The target is the bacterial UPF0235 protein ENO00_09000.

Target sequence: MISIKETTDGVVFNIRVLPRSSRCEIAGIQNDALKLKITAPPIEGQANEECIRFLSDALGVKRNRISIIAGRKSKNKSVAVTGLTTKDIESIIPT

Starting nanobody, numbered sequentially along the chain: QVQLVESGGGLVQPGRSLRLSCAASGYKLRYRYMAWYRQAPGKQRELVASINIRSTPEYADSVKGRFTISRDNGKNTVYLQMNSLKPEDTAVYYCNVGVGEYWGQGTQVTVSS

Predicted starting complex, target first:
Amino acid sequence: MISIKETTDGVVFNIRVLPRSSRCEIAGIQNDALKLKITAPPIEGQANEECIRFLSDALGVKRNRISIIAGRKSKNKSVAVTGLTTKDIESIIPT
Amino acid sequence: QVQLVESGGGLVQPGRSLRLSCAASGYKLRYRYMAWYRQAPGKQRELVASINIRSTPEYADSVKGRFTISRDNGKNTVYLQMNSLKPEDTAVYYCNVGVGEYWGQGTQVTVSS
Repeated sequence: MISIKETTDGVVFNIRVLPRSSRCEIAGIQNDALKLKITAPPIEGQANEECIRFLSDALGVKRNRISIIAGRKSKNKSVAVTGLTTKDIESIIPT
Repeated sequence: QVQLVESGGGLVQPGRSLRLSCAASGYKLRYRYMAWYRQAPGKQRELVASINIRSTPEYADSVKGRFTISRDNGKNTVYLQMNSLKPEDTAVYYCNVGVGEYWGQGTQVTVSS
């Protein structure tokens, strides 16, 4: 199951990034992290920007509410999102 | 250069229907958040309908059951089908791609007897 920490201002959860995919998509859960396929190459700035854009589109929140707070150079990243709850994150997980 | 062009607005009588279209160029709409907003004179712009990357729609309470958002990825176009129009639906309708990221110029919808 995905590990989601609720904070005063929102939620923190982990993602695992699969770069160079044919399309952006949520590919399930792996090791308590949300698995994200992205089209960007595994270059930090491009991959991180695409993750933030993709999560913005998926969750329906502006990009500035999403931050990568750890793992900016890693496939395994921690993401903070303001103004959302655990239920909001669970709503975008494929079943 | 991203361009969003809305069309399909007009003057209609209450109870009638309109279909708004938003065609994108210079940008693929596939797998993007898309929304329709509206703004009546003297009021704040409000969300009418959205469709997320999984094609799950959401609607403002005031339009549920009357309006339907959809997309056609082959035509790179998002639609708003507006049925049972009421005078309170009178507004400029704006297409949005990305959450607040790209906007069209708007199309006027006027519902009046």

Nothing was measured at the bench; all structures and effects on binding are computed predictions.

## Variant 1: R32I and Y33I

The predicted outcome of R32I and Y33I, both in CDR1, was a large loss of target engagement. The binder's R32 had formed a salt bridge with target D57, while its Y33 lay against target D57 and G60. With two isoleucines, no reliable pose emerged. Losing the salt bridge may have contributed, but neither change was tested alone.

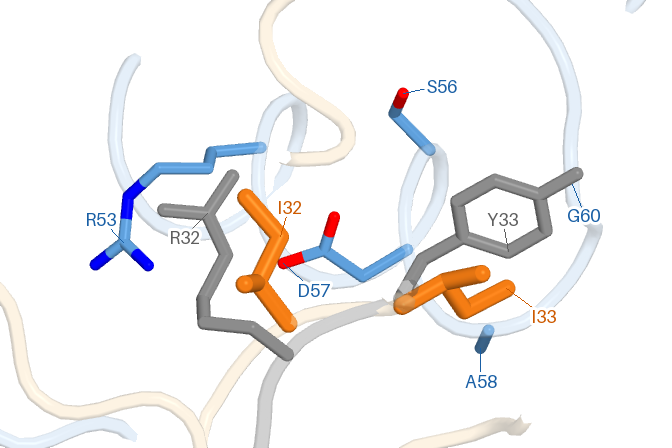
R32I and Y33I superimposed on the earlier pose near target R53, D57 and G60, with old side chains gray, new ones orange and target residues blue. In every panel, a dashed line is a polar contact in that particular model; the text follows the consensus of the predictions, so the two can differ.

## Variant 2: Y31N and G100D

With Y31N in CDR1 and G100D in CDR3, the binder was predicted to grip more tightly than the starting design. Position 31 exchanged contact with target R23 for a hydrogen bond to the target's C24 backbone. Position 100, previously without a steady partner, gained a salt bridge to target K62. Either polar pairing could have helped, and both changes were kept.

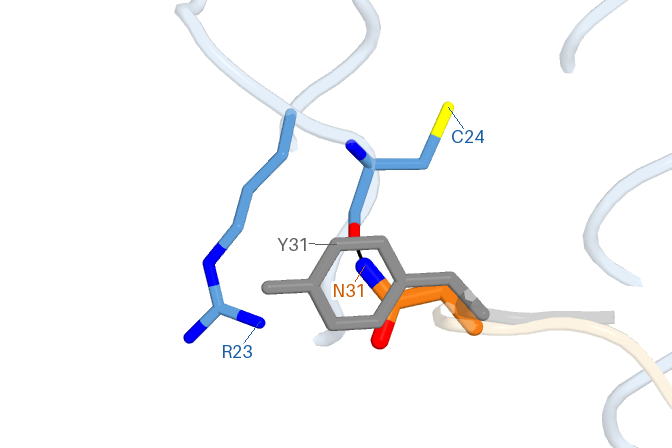
Y31N beside target R23 and C24.

## Variant 3: R54L and G98H

Carrying R54L in CDR2 and G98H in CDR3, the binder was severely impaired in predicted binding relative to the best design so far. Its R54 had only grazed target I92 and P94, and its G98 target D57. Such light contacts did not explain why the variant had no dependable pose.

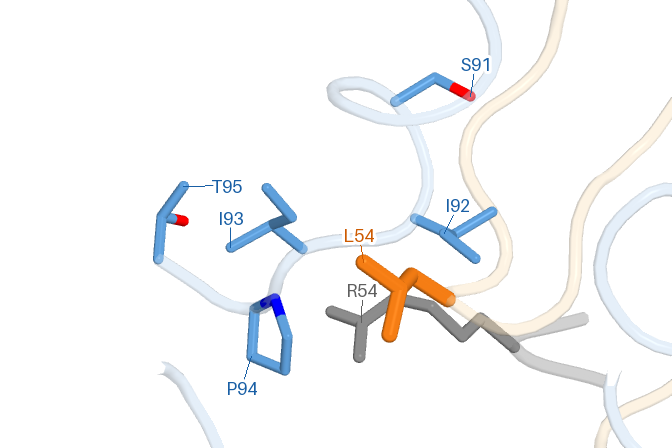
R54L near target S91, I92 and P94.

## Variant 4: R32L, V99T and D100R

R32L in CDR1, with V99T and D100R in CDR3, made the modelled binder far less sticky. No convincing pose remained. The changes removed the acid–base pairings with target D57 and K62, and put a polar group where valine had rested on target G60, V61 and K62. Their shares could not be separated.

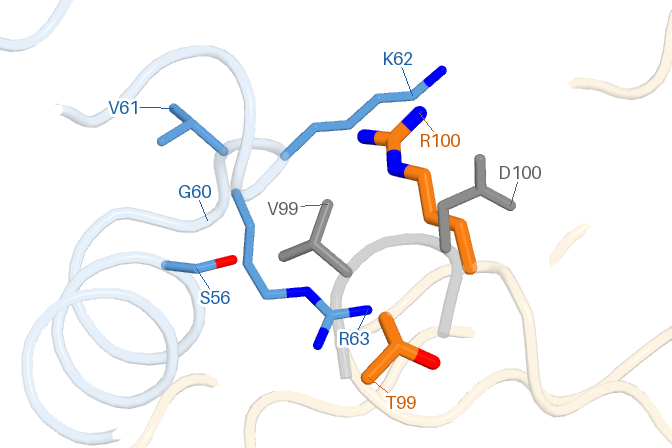
V99T and D100R superimposed on the earlier pose near target G60, V61 and K62.

## Variant 5: V99S

The predicted affinity with V99S trailed far behind that of the best design so far. Valine had covered the target's G60–K62 loop, and with serine the binder could not be placed reliably. This pose apparently depended on that nonpolar contact.

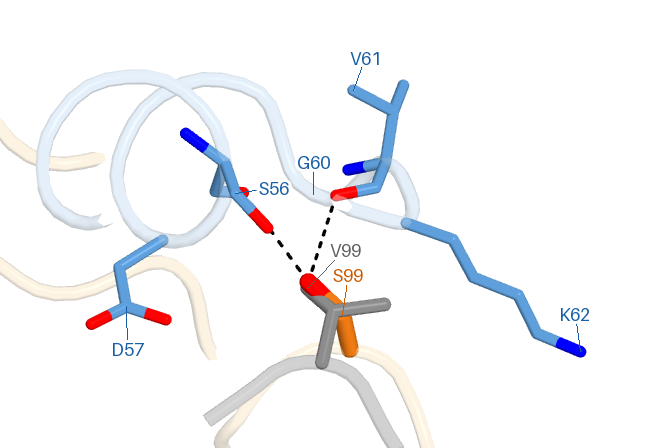
V99S beside target G60, V61 and K62.

## Variant 6: T56R, G98P and V99S

The predicted outcome of T56R in CDR2, with G98P and V99S in CDR3, was improved engagement. The pose shifted: the binder's R56 reached target S91, its P98 settled on target G60, and its S99 hydrogen-bonded to target D57. In CDR1, N31 picked up target F54 and Y33 made a backbone-to-backbone hydrogen bond with target D57, while the binder's I53 left both residues.

Serine had been costly alone, so its value evidently depended on one or both companions; proline may have stiffened the loop in a suitable shape. All three changes were carried forward.

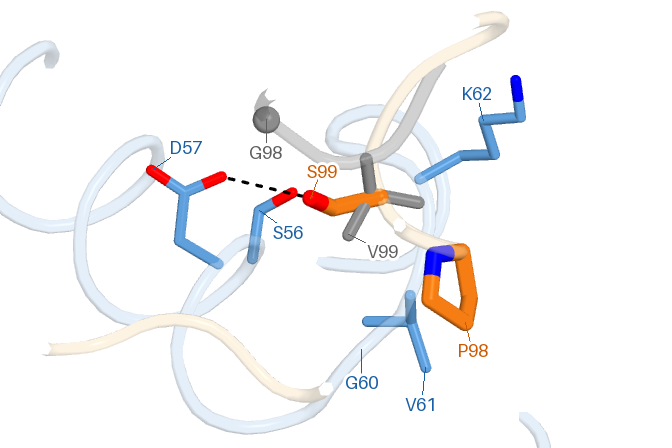
V99S and G98P near target D57, G60 and K62.

## Variant 7: R54F

Once R54F was made in CDR2, the predicted grip was much looser. Phenylalanine retained arginine's contacts with target I92 and P94 and added I26 and I93, but the binder's R56 lost target S91. The extra nonpolar contact may have come at the expense of the loop's seating.

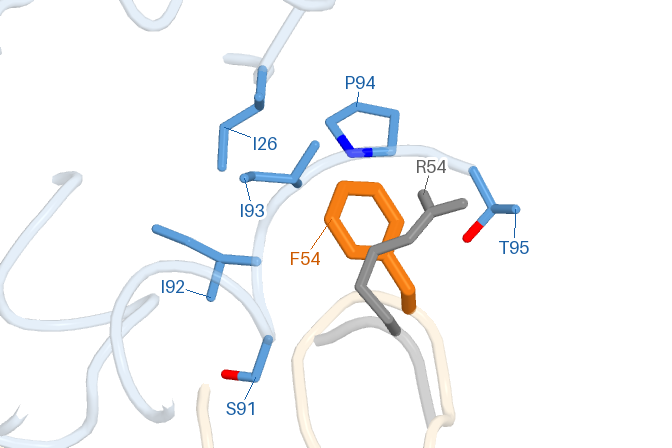
R54F among target I26, I92, I93 and P94.

## Variant 8: Y33W

Carrying Y33W in CDR1, the binder was greatly impaired in predicted binding. Tyrosine had lain on target L59 and G60; tryptophan extended to V61 and K62, and the pose moved. CDR3 gained bonds to target R63, but the binder's N31 and N52 lost their hydrogen bonds to the backbone of target C24 and S91. The larger ring probably pushed the binder off these anchors.

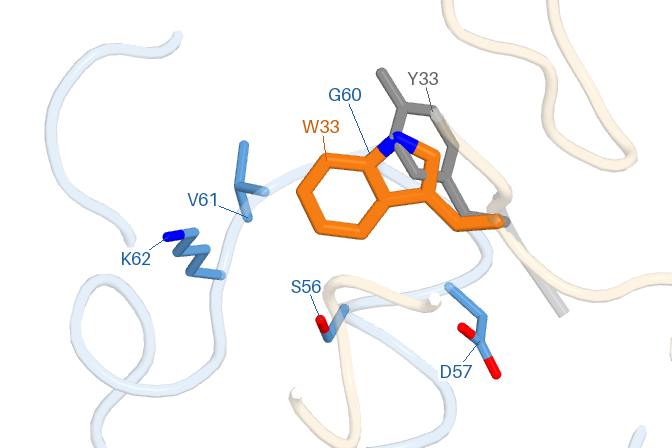
Y33W near target D57, G60, V61 and K62, with the old binder superimposed on the new pose.

## Variant 9: D100S

D100S in CDR3 left the modelled binder far less sticky. Since the pose shift, the aspartate had sat near target D57, a like charge, so removing it might have seemed helpful. Yet serine gave no reliable pose, which that contact did not explain.

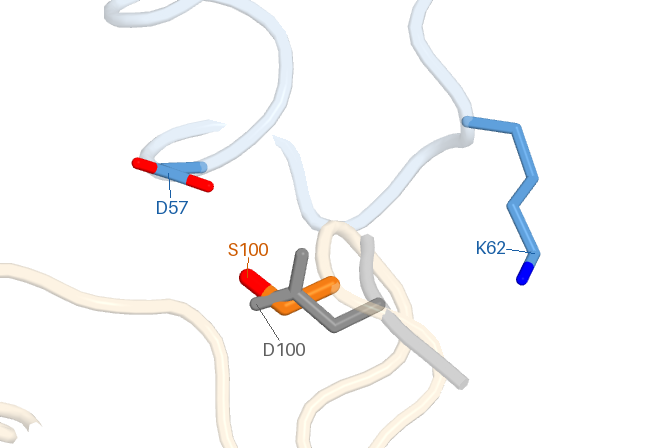
D100S superimposed on the earlier pose near target D57 and K62.

## Variant 10: S99G

The predicted affinity with S99G in CDR3 fell far below that of the best design so far. Serine had hydrogen-bonded to target D57. Glycine has no hydroxyl and makes a loop more flexible, and either could explain why no stable placement was found.

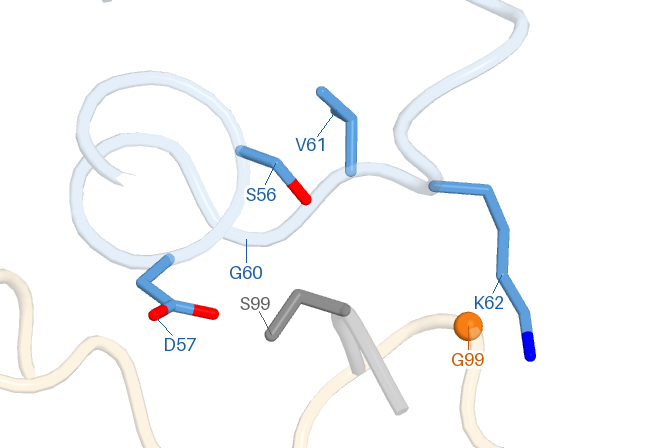
S99G superimposed on the earlier pose near target D57 and G60.

## Variant 11: I53D, R54K and D100N

The predicted outcome of I53D and R54K in CDR2, with D100N in CDR3, was a large loss. The binder's I53 had rested on target A58 and I92, and its R54 on target I92 and P94; the variant had no trustworthy pose. An acid would suit that nonpolar patch poorly, although the other changes could also have been responsible.

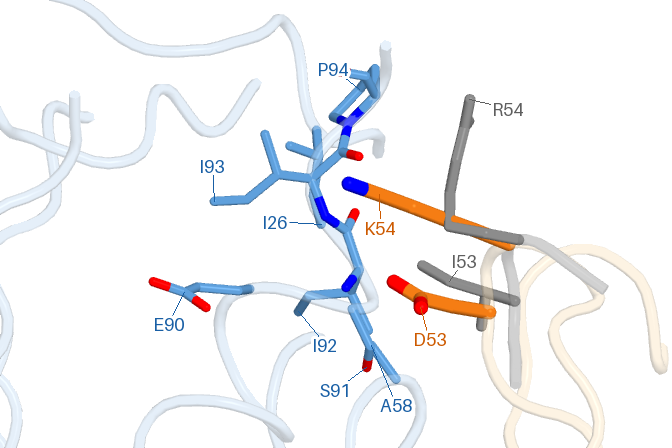
R54K and I53D superimposed on the earlier pose near target A58, I92 and P94.

## Variant 12: N52K

With N52K in CDR2, the binder was expected to grip far more loosely. Asparagine had hydrogen-bonded to both the backbone and side chain of target S91. Lysine, longer and only a donor, probably could not reproduce that arrangement, and the pose became uncertain.

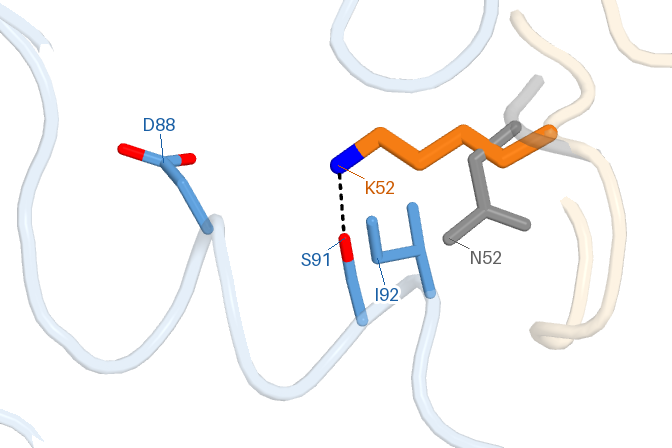
N52K near target D88, S91 and I92.

## Variant 13: N31V

Carrying N31V in CDR1, the binder was badly impaired in predicted binding. Asparagine had touched target F54 and hydrogen-bonded to the target's C24 backbone. Valine's side chain cannot make that bond, which may explain why no clear pose survived.

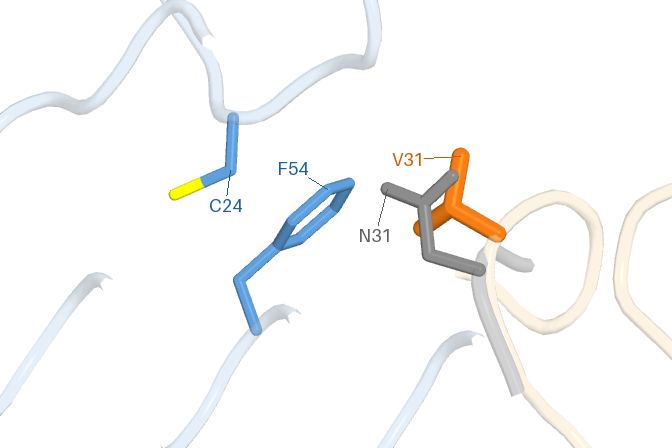
N31V beside target C24 and F54.

## Variant 14: R56K and P98R

R56K in CDR2 and P98R in CDR3 rendered the modelled binder much less sticky. Lysine only brushed target S91, where arginine had made firm contact. The new R98 still met target G60, but without proline's backbone constraint. Either difference could have mattered.

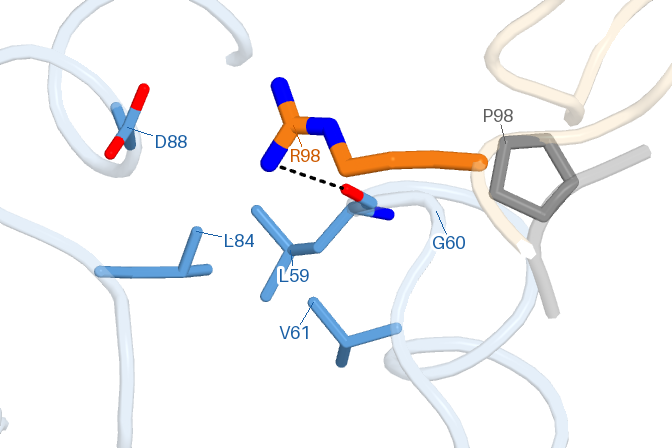
P98R near target L59, G60 and V61.

## Variant 15: E101D

The predicted affinity with E101D in CDR3 exceeded that of the best design so far. Glutamate had scarcely reached target K62, whereas aspartate lay against it and formed a salt bridge. The binder's S99 also gained contact with target G60. The shorter side chain seemed to place its charge better, and it was kept.

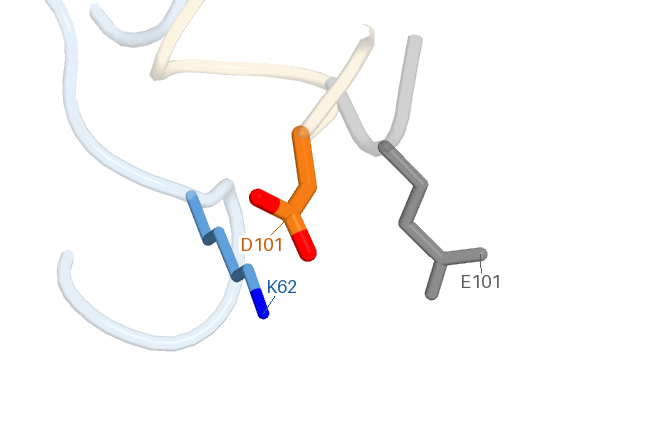
E101D beside target K62.

## Variant 16: Y33L

The predicted outcome of Y33L in CDR1 was an improvement, and it was carried forward. Leucine preserved the backbone hydrogen bond with target D57 and the contacts with target L59 and G60, so the contacts alone did not explain the gain. Given the tryptophan result, a compact nonpolar side chain may simply fit more easily.

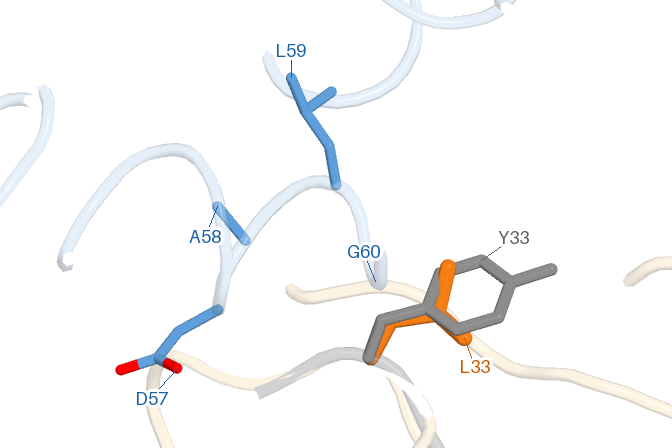
Y33L near target D57, L59 and G60.

## Variant 17: R54K and R56W

Once R54K and R56W were made in CDR2, the predicted grip loosened greatly. The binder's R54 had by now been hydrogen-bonding to the target's I92 backbone. Lysine still touched I92 but lost that bond and the contact with target P94, while tryptophan stayed on target S91. This pointed toward position 54, without isolating it.

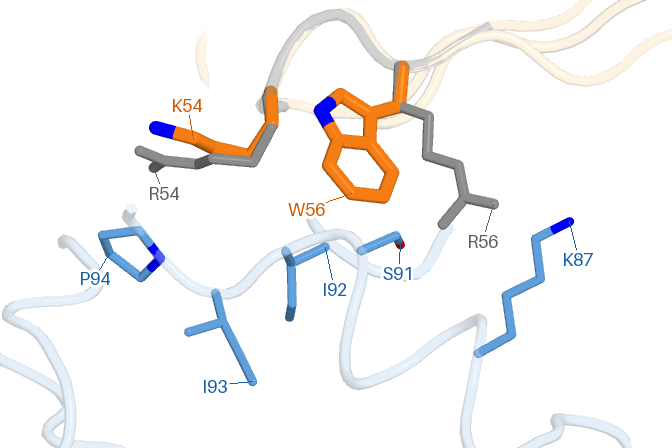
R54K and R56W near target S91, I92 and P94.

## Variant 18: I53M

Carrying I53M in CDR2, the binder was essentially unchanged in predicted binding. Methionine added target I26 and F54 to isoleucine's contacts with A58 and I92, but the binder's D100 lost a salt bridge it had been making with target R53. Gains and losses may have cancelled, and isoleucine stayed.

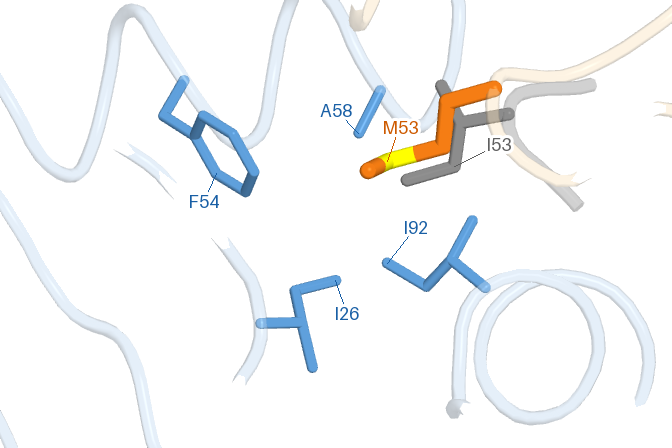
I53M among target I26, F54, A58 and I92.

## What the target wants

The best design overall was variant 16, which carried Y31N, Y33L, T56R, G98P, V99S, G100D and E101D. It had a confidently modelled interface and was predicted to bind far better than the starting nanobody.

Final sequence: QVQLVESGGGLVQPGRSLRLSCAASGYKLRNRLMAWYRQAPGKQRELVASINIRSRPEYADSVKGRFTISRDNGKNTVYLQMNSLKPEDTAVYYCNVPSDDYWGQGTQVTVSS

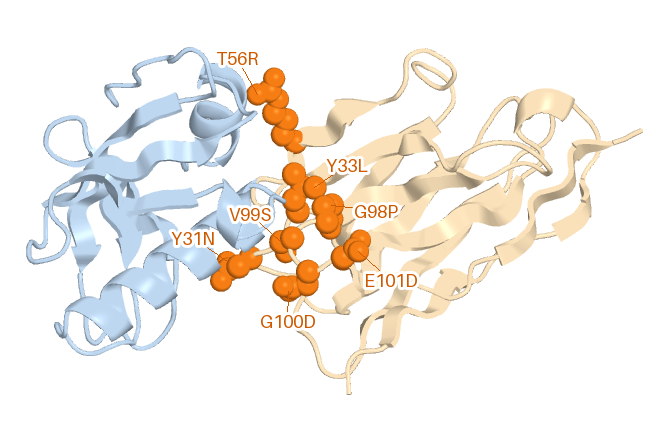
The final complex, with the target pale blue, the binder pale orange and side chains that differ from the start as orange spheres.

The predictions favored a binder centred on target D57, which took a salt bridge from the binder's R32, a hydrogen bond from S99 and a backbone bond from L33. Beside it, the binder's compact L33 and P98 covered target G60. On either side, asparagines at binder positions 31 and 52 anchored to target C24 and S91.

Around target S91–P94, the predictions favored isoleucine or methionine at binder position 53 and arginines at 54 and 56, although 56 was never changed alone. In CDR3 they favored aspartates at 100 and 101, facing target R53 and K62, though the K62 salt bridge was reduced to simple contact in the final model.

The predictions argued against tryptophan at binder position 33, phenylalanine at 54, and removing the hydrogen-bonding or acidic groups at 31, 52, 99 and 100. Touching more of the target was not enough when established contacts were lost in exchange.